# Editing a nanobody against a Bacilli transcriptional regulator

The starting design is a nanobody that lays its CDR2, CDR3 and part of its framework across helices and loops of a transcriptional regulator from Bacilli.

Target: MILYKLGSIRTNNFNDPEIMKKIGSMWENVFNKYDIENANMYAVYEEYESDYKGDYTLSLYTTKEYDADTIEVSLNDMTLYRCENREEIPKVWAKIWEDEEQNIIERKYDRDFEQYNSDNTINILISTK

Starting nanobody: QVQLQESGGGSVQAGGSLTLSCAASGYENDYYIIGWFRQAPGKENEGVAAILNSGRITTYADSVKGRFTISRDNAKDTVYLRMNSLKPEDTAIYYCASYEPPPSRYGLEVYWGQGTQVTVSS

Computed backbone of the complex, before any changes:
Amino acid sequence: MILYKLGSIRTNNFNDPEIMKKIGSMWENVFNKYDIENANMYAVYEEYESDYKGDYTLSLYTTKEYDADTIEVSLNDMTLYRCENREEIPKVWAKIWEDEEQNIIERKYDRDFEQYNSDNTINILISTK
Amino acid sequence: QVQLQESGGGSVQAGGSLTLSCAASGYENDYYIIGWFRQAPGKENEGVAAILNSGRITTYADSVKGRFTISRDNAKDTVYLRMNSLKPEDTAIYYCASYEPPPSRYGLEVYWGQGTQVTVSS
């Protein structure tokens, strides 16, 4: 599928004191610039410096066509972690990190996705070997 | 409401040691990062070390690796930063902060402590 990039930030989960401000501003700018009320949205973790402890780029993408940079991706063959609601997102990421530390999964660190479903569930799709 | 309280700051000569504590309360869940950040005069705030609530996952800034150790007391909601081989460039206000990993648009809050001063004299 083709995804259109609406905004991005460079951050780190563990050592960026501005991480929440960066994410909040990115979403606010995207909502102000684009008509995305009913668009299919993805948060994409990409350009990893190393593993989950390193710097990465977080980007917002949509399937709705815009004059924007694009990526072509397949979500097949990804490891699915399901969130029943948005409050579970941190818990599920913590489990993903624990799973890789225990060698339960082996991550590729190319691109990972948060897919926001219309029923308020979220699929976290992890690229694994 | 999450509340964080730092303690253990003070003055020490270069080569000395200090241990900072971050006491945390008010959590409604168990899935959070506690991180130590520092700000020296005229410098930007920088991450020093962090620990996920499981205590198994830790990270360190390159400038402190091998000198600083972050740990958690399993029986308490307290995170420690043991600082050895202190240098004058470690002089800063040290803050603990807590937030849920990784941040999403649905949980964009960072809780900060009041800060504790560390001064390292040559």
């Amino acid at each position: 599928m083709i995804l259109y990039k609406l905004g991005s930030i460079r951050t780190n989960n563990f050592n960026d004191p501005e991480i929440m401000k960066k994410i909040g501003s990115m979403w606010e700018n995207v909502f102000n610039k684009y008509d995305i009320e009913n668009a299919n949205m993805y948060a994409v973790y990409e350009e990893y410096e190393s593993d989950y402890k390193g710097d990465y780029t977080l980007s917002l993408y949509t399937t709705k066509e815009y004059d924007a940079d694009t990526i072509e991706v397949s979500l097949n063959d990804m490891t699915l972690y399901r969130c029943e609601n948005r409050e579970e997102i941190p818990k599920v990421w913590a489990k993903i990190w624990e799973d890789e530390e225990q060698n339960i999964i082996e991550r590729k660190y190319d691109r990972d996705f948060e897919q926001y479903n219309s029923d308020n569930t979220i699929n976290i799709l992890i690229s694994t070997k | 409401q999450v509340q964080l309280q730092e303690s253990g700051g003070g003055s020490v000569q270069a080569g000395g040691s200090l241990t900072l504590s971050c006491a945390a309360s008010g959590y409604e869940n168990d899935y959070y990062i506690i991180g130590w950040f520092r700000q020296a005069p005229g410098k930007e705030n920088e991450g020093v070390a962090a620990i996920l609530n499981s205590g198994r996952i830790t990270t360190y800034a390159d400038s402190v690796k091998g000198r600083f150790t972050i740990s958690r007391d399993n029986a308490k909601d307290t995170v420690y930063l043991r600082m050895n081989s202190l240098k004058p460039e470690d002089t800063a206000i040290y803050y603990c902060a807590s937030y849920e990993p990784p941040p999403s648009r649905y949980g964009l809050e960072v809780y900060w402590g009041q800060g504790t001063q560390v001064t390292v004299s040559s």

CDR3 reaches from target Met20 to Trp93 and Trp97, CDR2 meets target Phe14, Lys53 and Glu98, and the framework covers target Pro17. Numbering runs sequentially along each chain, not by an antibody scheme. All structures and binding outcomes here are predictions, with no measurements behind them.

Each candidate edits the parent sequence, the best nanobody so far.

## 1. E28T and P101Q

Binder Glu28 has no steady target contact, while Pro101 rests on target Trp97. How would you tag E28T with P101Q: better, worse or a tie?

Worse, by prediction, so the parent sequence stays. Gln101 keeps target Trp97 and hydrogen-bonds to the backbone of target Pro90. A polar amide may suit this hydrophobic surface poorly, though neither edit is tested alone.

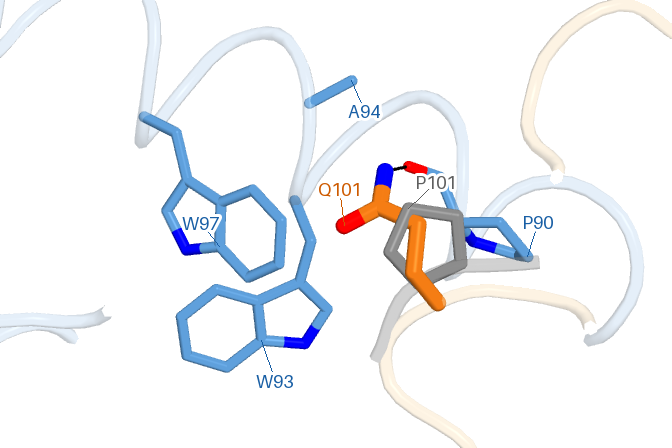
P101Q is shown with the old side chain gray, the new one orange, and target Pro90, Trp93, Ala94 and Trp97 blue. Dashes in these pictures mark polar contacts in a single prediction; only those that persist from model to model count as bonds in the text.

## 2. Y31D, L52Y and P102L

Binder Tyr31 touches target Lys91, Leu52 target Ala94, and Pro102 target Trp93 and Trp97. Before Y31D, L52Y and P102L go on the order sheet, do they hurt binding?

Yes, predicted binding suffers badly, and the edits are dropped. The candidate cannot be placed reliably on the target, so there are no contacts to explain the loss.

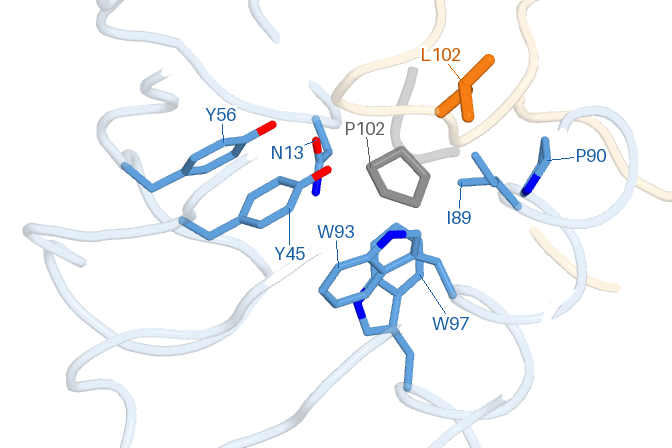
P102L is shown among target Tyr45, Tyr56, Trp93 and Trp97.

## 3. I33F, P103M and G107W

Binder Ile33 meets target Phe14, Pro103 lies against target Ile19, Met20 and Ile23, and Gly107 grazes target Met20. Would I33F, P103M and G107W make a stronger or weaker candidate?

Much weaker, the prediction suggests, so none is kept. Phe33 adds target Trp97, Met103 leaves its patch for target Ile89, and Trp107 finds no steady partner. The added bulk may shift how the loops sit.

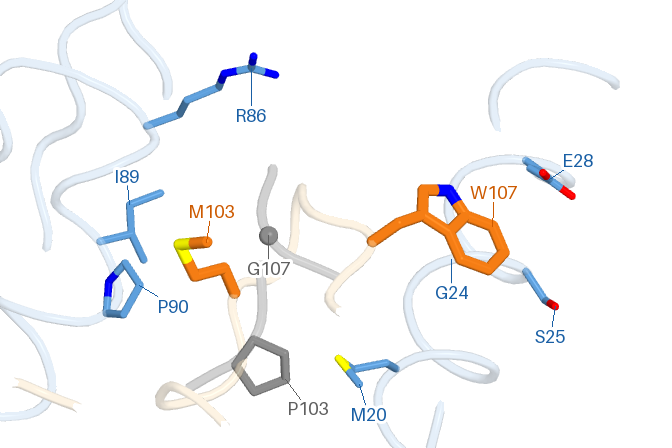
P103M and G107W appear with target Met20, Gly24, Arg86 and Ile89.

## 4. L52V and P102R

Binder Leu52 sits on target Ala94, and Pro102 on target Trp93 and Trp97. With L52V and P102R, does the nanobody become less sticky?

Yes, it is predicted to be far less sticky, and the parent sequence stands. Val52 meets target Trp97, while Arg102 hydrogen-bonds to target Asn13 and pushes among target Tyr45, Tyr56 and Trp93. Burying a large, charged side chain may cost more than these contacts return.

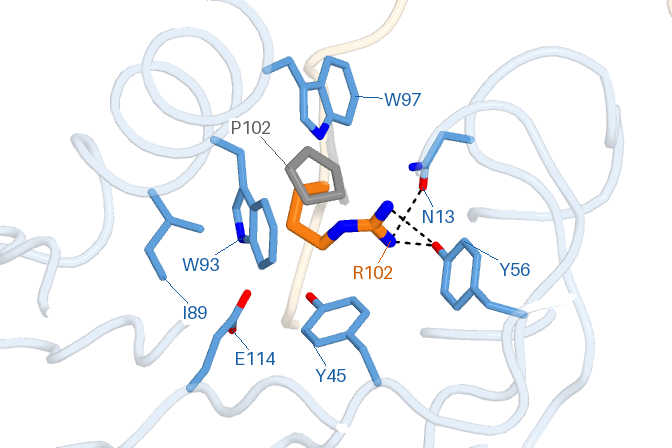
P102R is drawn with target Asn13, Tyr45, Tyr56 and Trp93.

## 5. T58D and E109L

Binder Thr58 makes a backbone hydrogen bond to target Lys53, and Glu109 only brushes target Met20. What happens to binding with T58D and E109L?

It is expected to go down, so both are discarded. Asp58 keeps the backbone bond, and Leu109 stays at the fringe of target Met20. The contacts do not explain the decline.

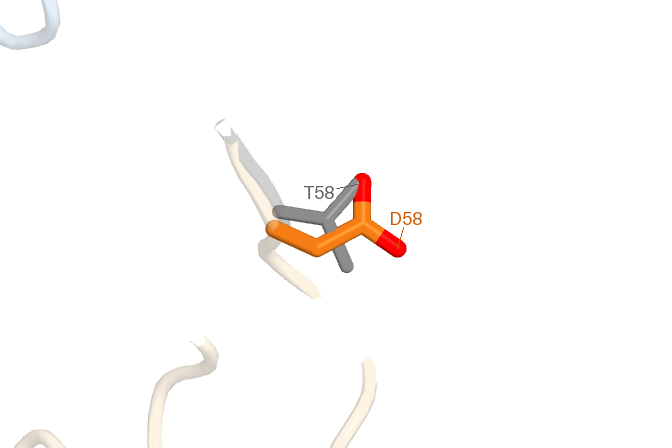
T58D is shown with no target residue near enough to draw.

## 6. Y99W, P101V and L108Q

Binder Tyr99 hydrogen-bonds to the backbone of target Asn13 and touches target Met20. Pro101 meets target Trp97, and Leu108 target Met20 and Ile23. Could Y99W, P101V and L108Q boost affinity?

Yes, predicted binding rises, and this becomes the parent sequence. Trp99 keeps the bond and adds target Phe14, Val101 adds target Trp93, and Gln108 retains only target Met20. Fuller packing against the target's aromatic rings plausibly helps, though no single edit can be credited.

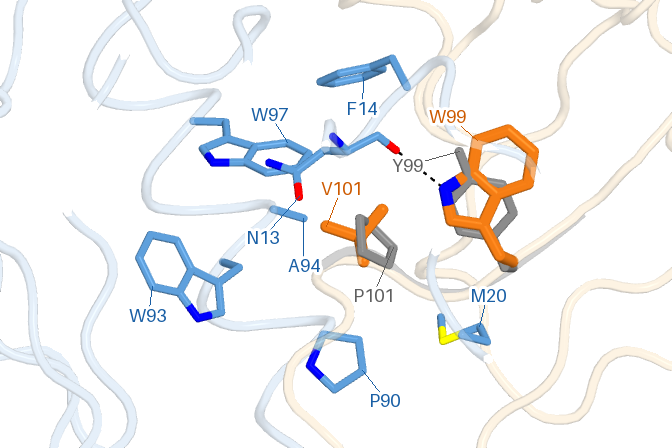
Y99W and P101V appear beside target Asn13, Phe14, Met20, Trp93 and Trp97.

## 7. I33W and T58D

Binder Ile33 leans on target Phe14, and the Thr58 backbone bonds to target Lys53. Is I33W with T58D better, worse or a tie?

Far worse in the prediction, so neither is kept. Asp58 holds its bond and Trp33 gains target Trp97, but binder Trp99 loses target Met20. As in candidate 3, a large ring at position 33 may displace its neighbours, although T58D could also contribute.

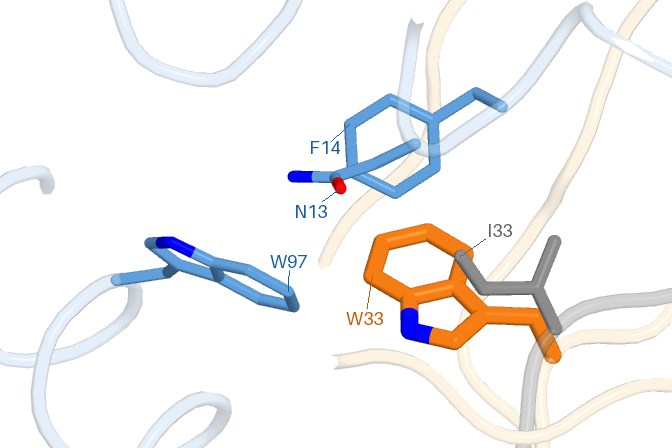
I33W is shown with target Asn13, Phe14 and Trp97.

## 8. Y31W, I57Y and E109I

Binder Tyr31 touches target Pro90 and Lys91, Ile57 nestles among target Phe14, Tyr52, Trp97 and Glu101, and Glu109 skims target Met20. Before you order Y31W, I57Y and E109I, would they harm binding?

Yes, modelled binding suffers greatly, and the parent sequence stays. Trp31 adds target Ala94 and Ile109 remains peripheral. Tyr57 keeps target Phe14 but trades its other partners for target Lys53, and binder Thr58 loses its backbone bond. The ring may not fit where isoleucine does.

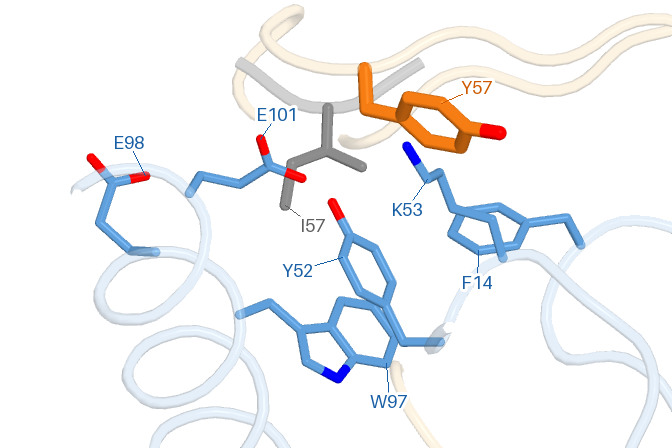
I57Y is drawn among target Phe14, Tyr52, Lys53, Trp97 and Glu101.

## 9. L52V and V110M

Binder Leu52 now only grazes target Ala94 and Glu98, while Val110 touches target Met20. Would L52V with V110M give a stronger or weaker candidate?

Stronger, by prediction, and both edits carry forward. Val52 settles against target Phe14 and Trp97, and Met110 spans target Pro17 and Met20, suggesting better hydrophobic coverage. Since L52V also appears in candidate 4, P102R looks the likelier cause of that loss.

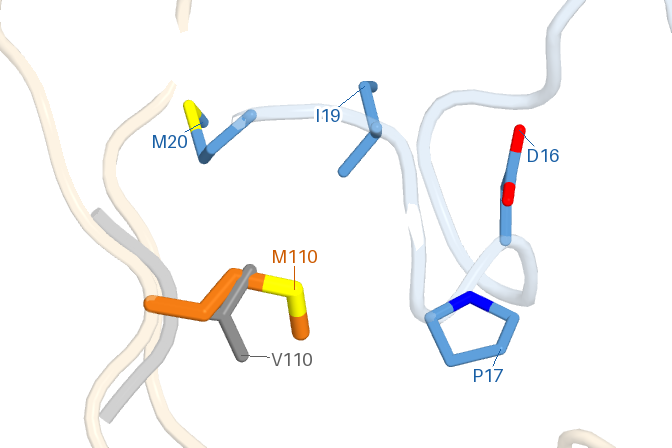
V110M appears with target Asp16, Pro17, Ile19 and Met20.

## 10. W99Y and E109P

Binder Trp99 bonds to the backbone of target Asn13 and touches target Phe14 and Met20, the latter of which binder Glu109 scarcely reaches. Do W99Y and E109P make the nanobody less sticky?

No, it is predicted to be about equally sticky, and the parent sequence is retained. Tyr99 keeps the bond and packs against target Asn13, Ile19 and Met20, while Pro109 stays marginal. Either hydrogen-bonding aromatic seems to serve at 99.

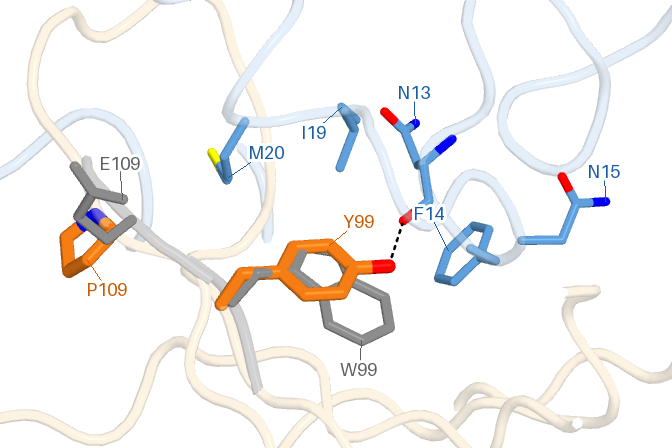
W99Y and E109P are shown with target Asn13, Phe14, Ile19 and Met20.

## 11. G55T and P102G

Binder Gly55 just reaches target Glu98, and Pro102 rests on target Trp93. What happens to binding with G55T and P102G?

It is expected to go up, and both edits join the parent sequence. Thr55 lies against target Ala94 and Glu98, while Gly102 only skims target Tyr45, Ile89, Trp93 and Trp97. Binder Ile33 gains target Trp97, and binder Tyr106 hydrogen-bonds to target Glu28. Threonine may fill a gap while glycine lets CDR3 settle, but their effects are not separated.

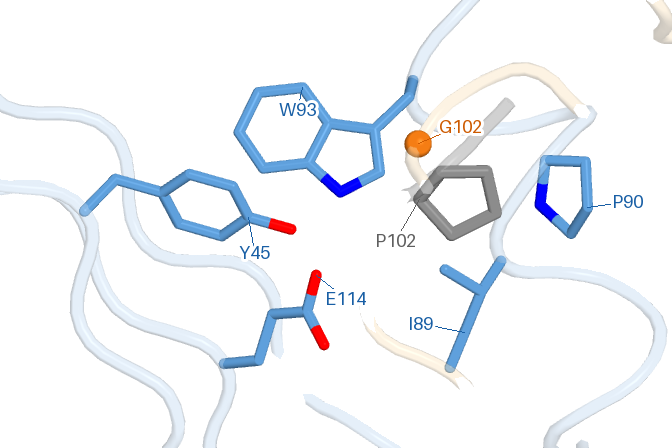
P102G is drawn near target Tyr45, Ile89, Pro90 and Trp93.

## 12. W99F and V101W

Binder Trp99 still bonds to target Asn13, and Val101 fits against target Pro90, Trp93, Ala94 and Trp97. Could W99F and V101W boost affinity?

No, computed binding falls sharply, so both are dropped. Phe99 lacks a side-chain donor and loses the bond. Trp101 hydrogen-bonds to target Asn13 and Tyr56, but binder Pro103 leaves target Ile19 and Met20, suggesting that the large ring pushes CDR3 out of place.

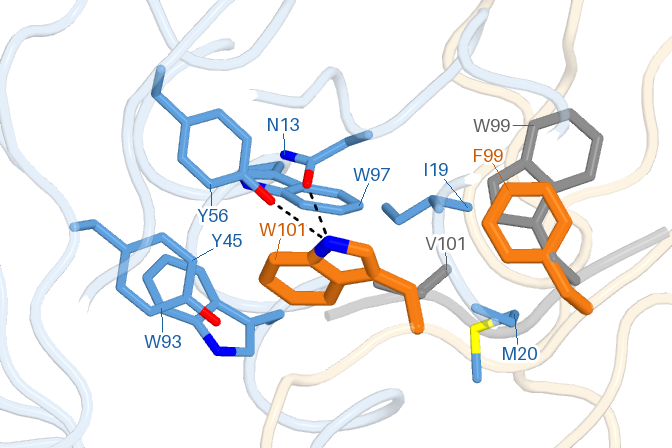
V101W and W99F appear among target Asn13, Met20, Tyr56, Trp93 and Trp97.

## 13. Y106R and M110R

Binder Tyr106 lies along target Gly24, Trp27, Glu28 and Phe31, hydrogen-bonding to target Glu28 and Arg86. Met110 covers target Pro17 and Met20. Would you tag Y106R with M110R better, worse or a tie?

Much worse, as predicted binding goes, so the parent sequence stands. Arg106 keeps only target Trp27 and Phe31. Arg110 bonds to the backbone of target Asp16 and Pro17 but gives up target Met20. Lost packing and extra positive charge near target Arg86 may both contribute.

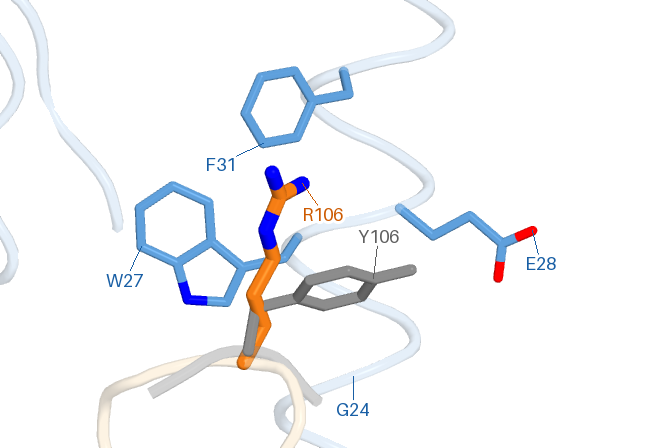
Y106R is shown with target Gly24, Trp27, Glu28 and Phe31.

## 14. T58I, P103Q and Y106E

Binder Thr58 bonds to target Lys53, Pro103 touches target Ile19, Met20 and Ile23, and Tyr106 lines the target helix around Trp27. If T58I, P103Q and Y106E go on the order sheet, does binding suffer?

No, the predicted effect is essentially neutral, and the parent sequence stays. Ile58 loses the bond, Gln103 keeps only target Met20, and Glu106 touches target Trp27 and forms a salt bridge with target Arg86. That charge pair may offset the losses.

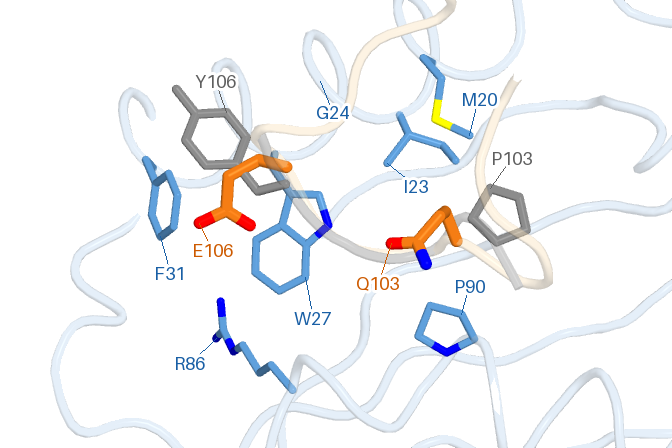
Y106E and P103Q appear with target Met20, Ile23, Trp27 and Arg86.

## 15. E28D, N29L and N53I

Binder Glu28, Asn29 and Asn53 make no lasting contact with the target. Would E28D, N29L and N53I make a stronger or weaker candidate?

Neither: it is predicted to be about equivalent, and the edits are not adopted. The replacements do not engage the target either, which probably explains why so little changes.

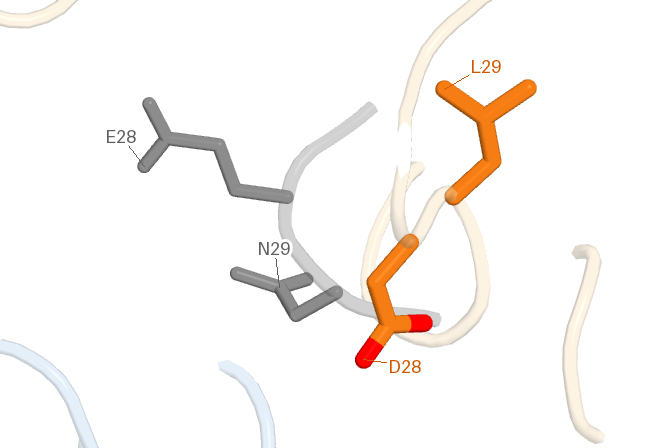
E28D and N29L are shown with the old binder laid onto the new pose and no target residue close enough to draw.

## What the predictions favor

The best design is candidate 11, predicted to bind far better than the start. It carries L52V, G55T, Y99W, P101V, P102G, L108Q and V110M.

Final nanobody: QVQLQESGGGSVQAGGSLTLSCAASGYENDYYIIGWFRQAPGKENEGVAAIVNSTRITTYADSVKGRFTISRDNAKDTVYLRMNSLKPEDTAIYYCASWEVGPSRYGQEMYWGQGTQVTVSS

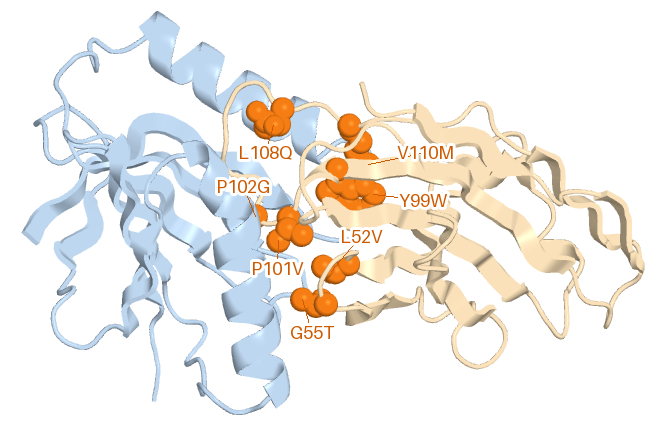
The final complex shows the target pale blue, the binder pale orange, and side chains that differ from the start as orange spheres.

Because the edits come in groups, preferences at single positions are inferences. Against target Phe14, Trp93 and Trp97, the predictions favor compact hydrophobic binder residues (Ile33, Val52, Ile57 and Val101), with glycine at 102 and threonine at 55 nearby. They favor tryptophan or tyrosine at 99 to bond with the backbone of target Asn13, and methionine at 110 to cover target Pro17 and Met20. Tyrosine at 106 suits the helix around target Trp27, though glutamate paired with target Arg86 appears tolerable.

The changes to avoid, by these predictions, are large rings at binder positions 33, 57 and 101, glutamine at 101, leucine or arginine at 102, aspartate at 58, and arginines at 106 and 110 together.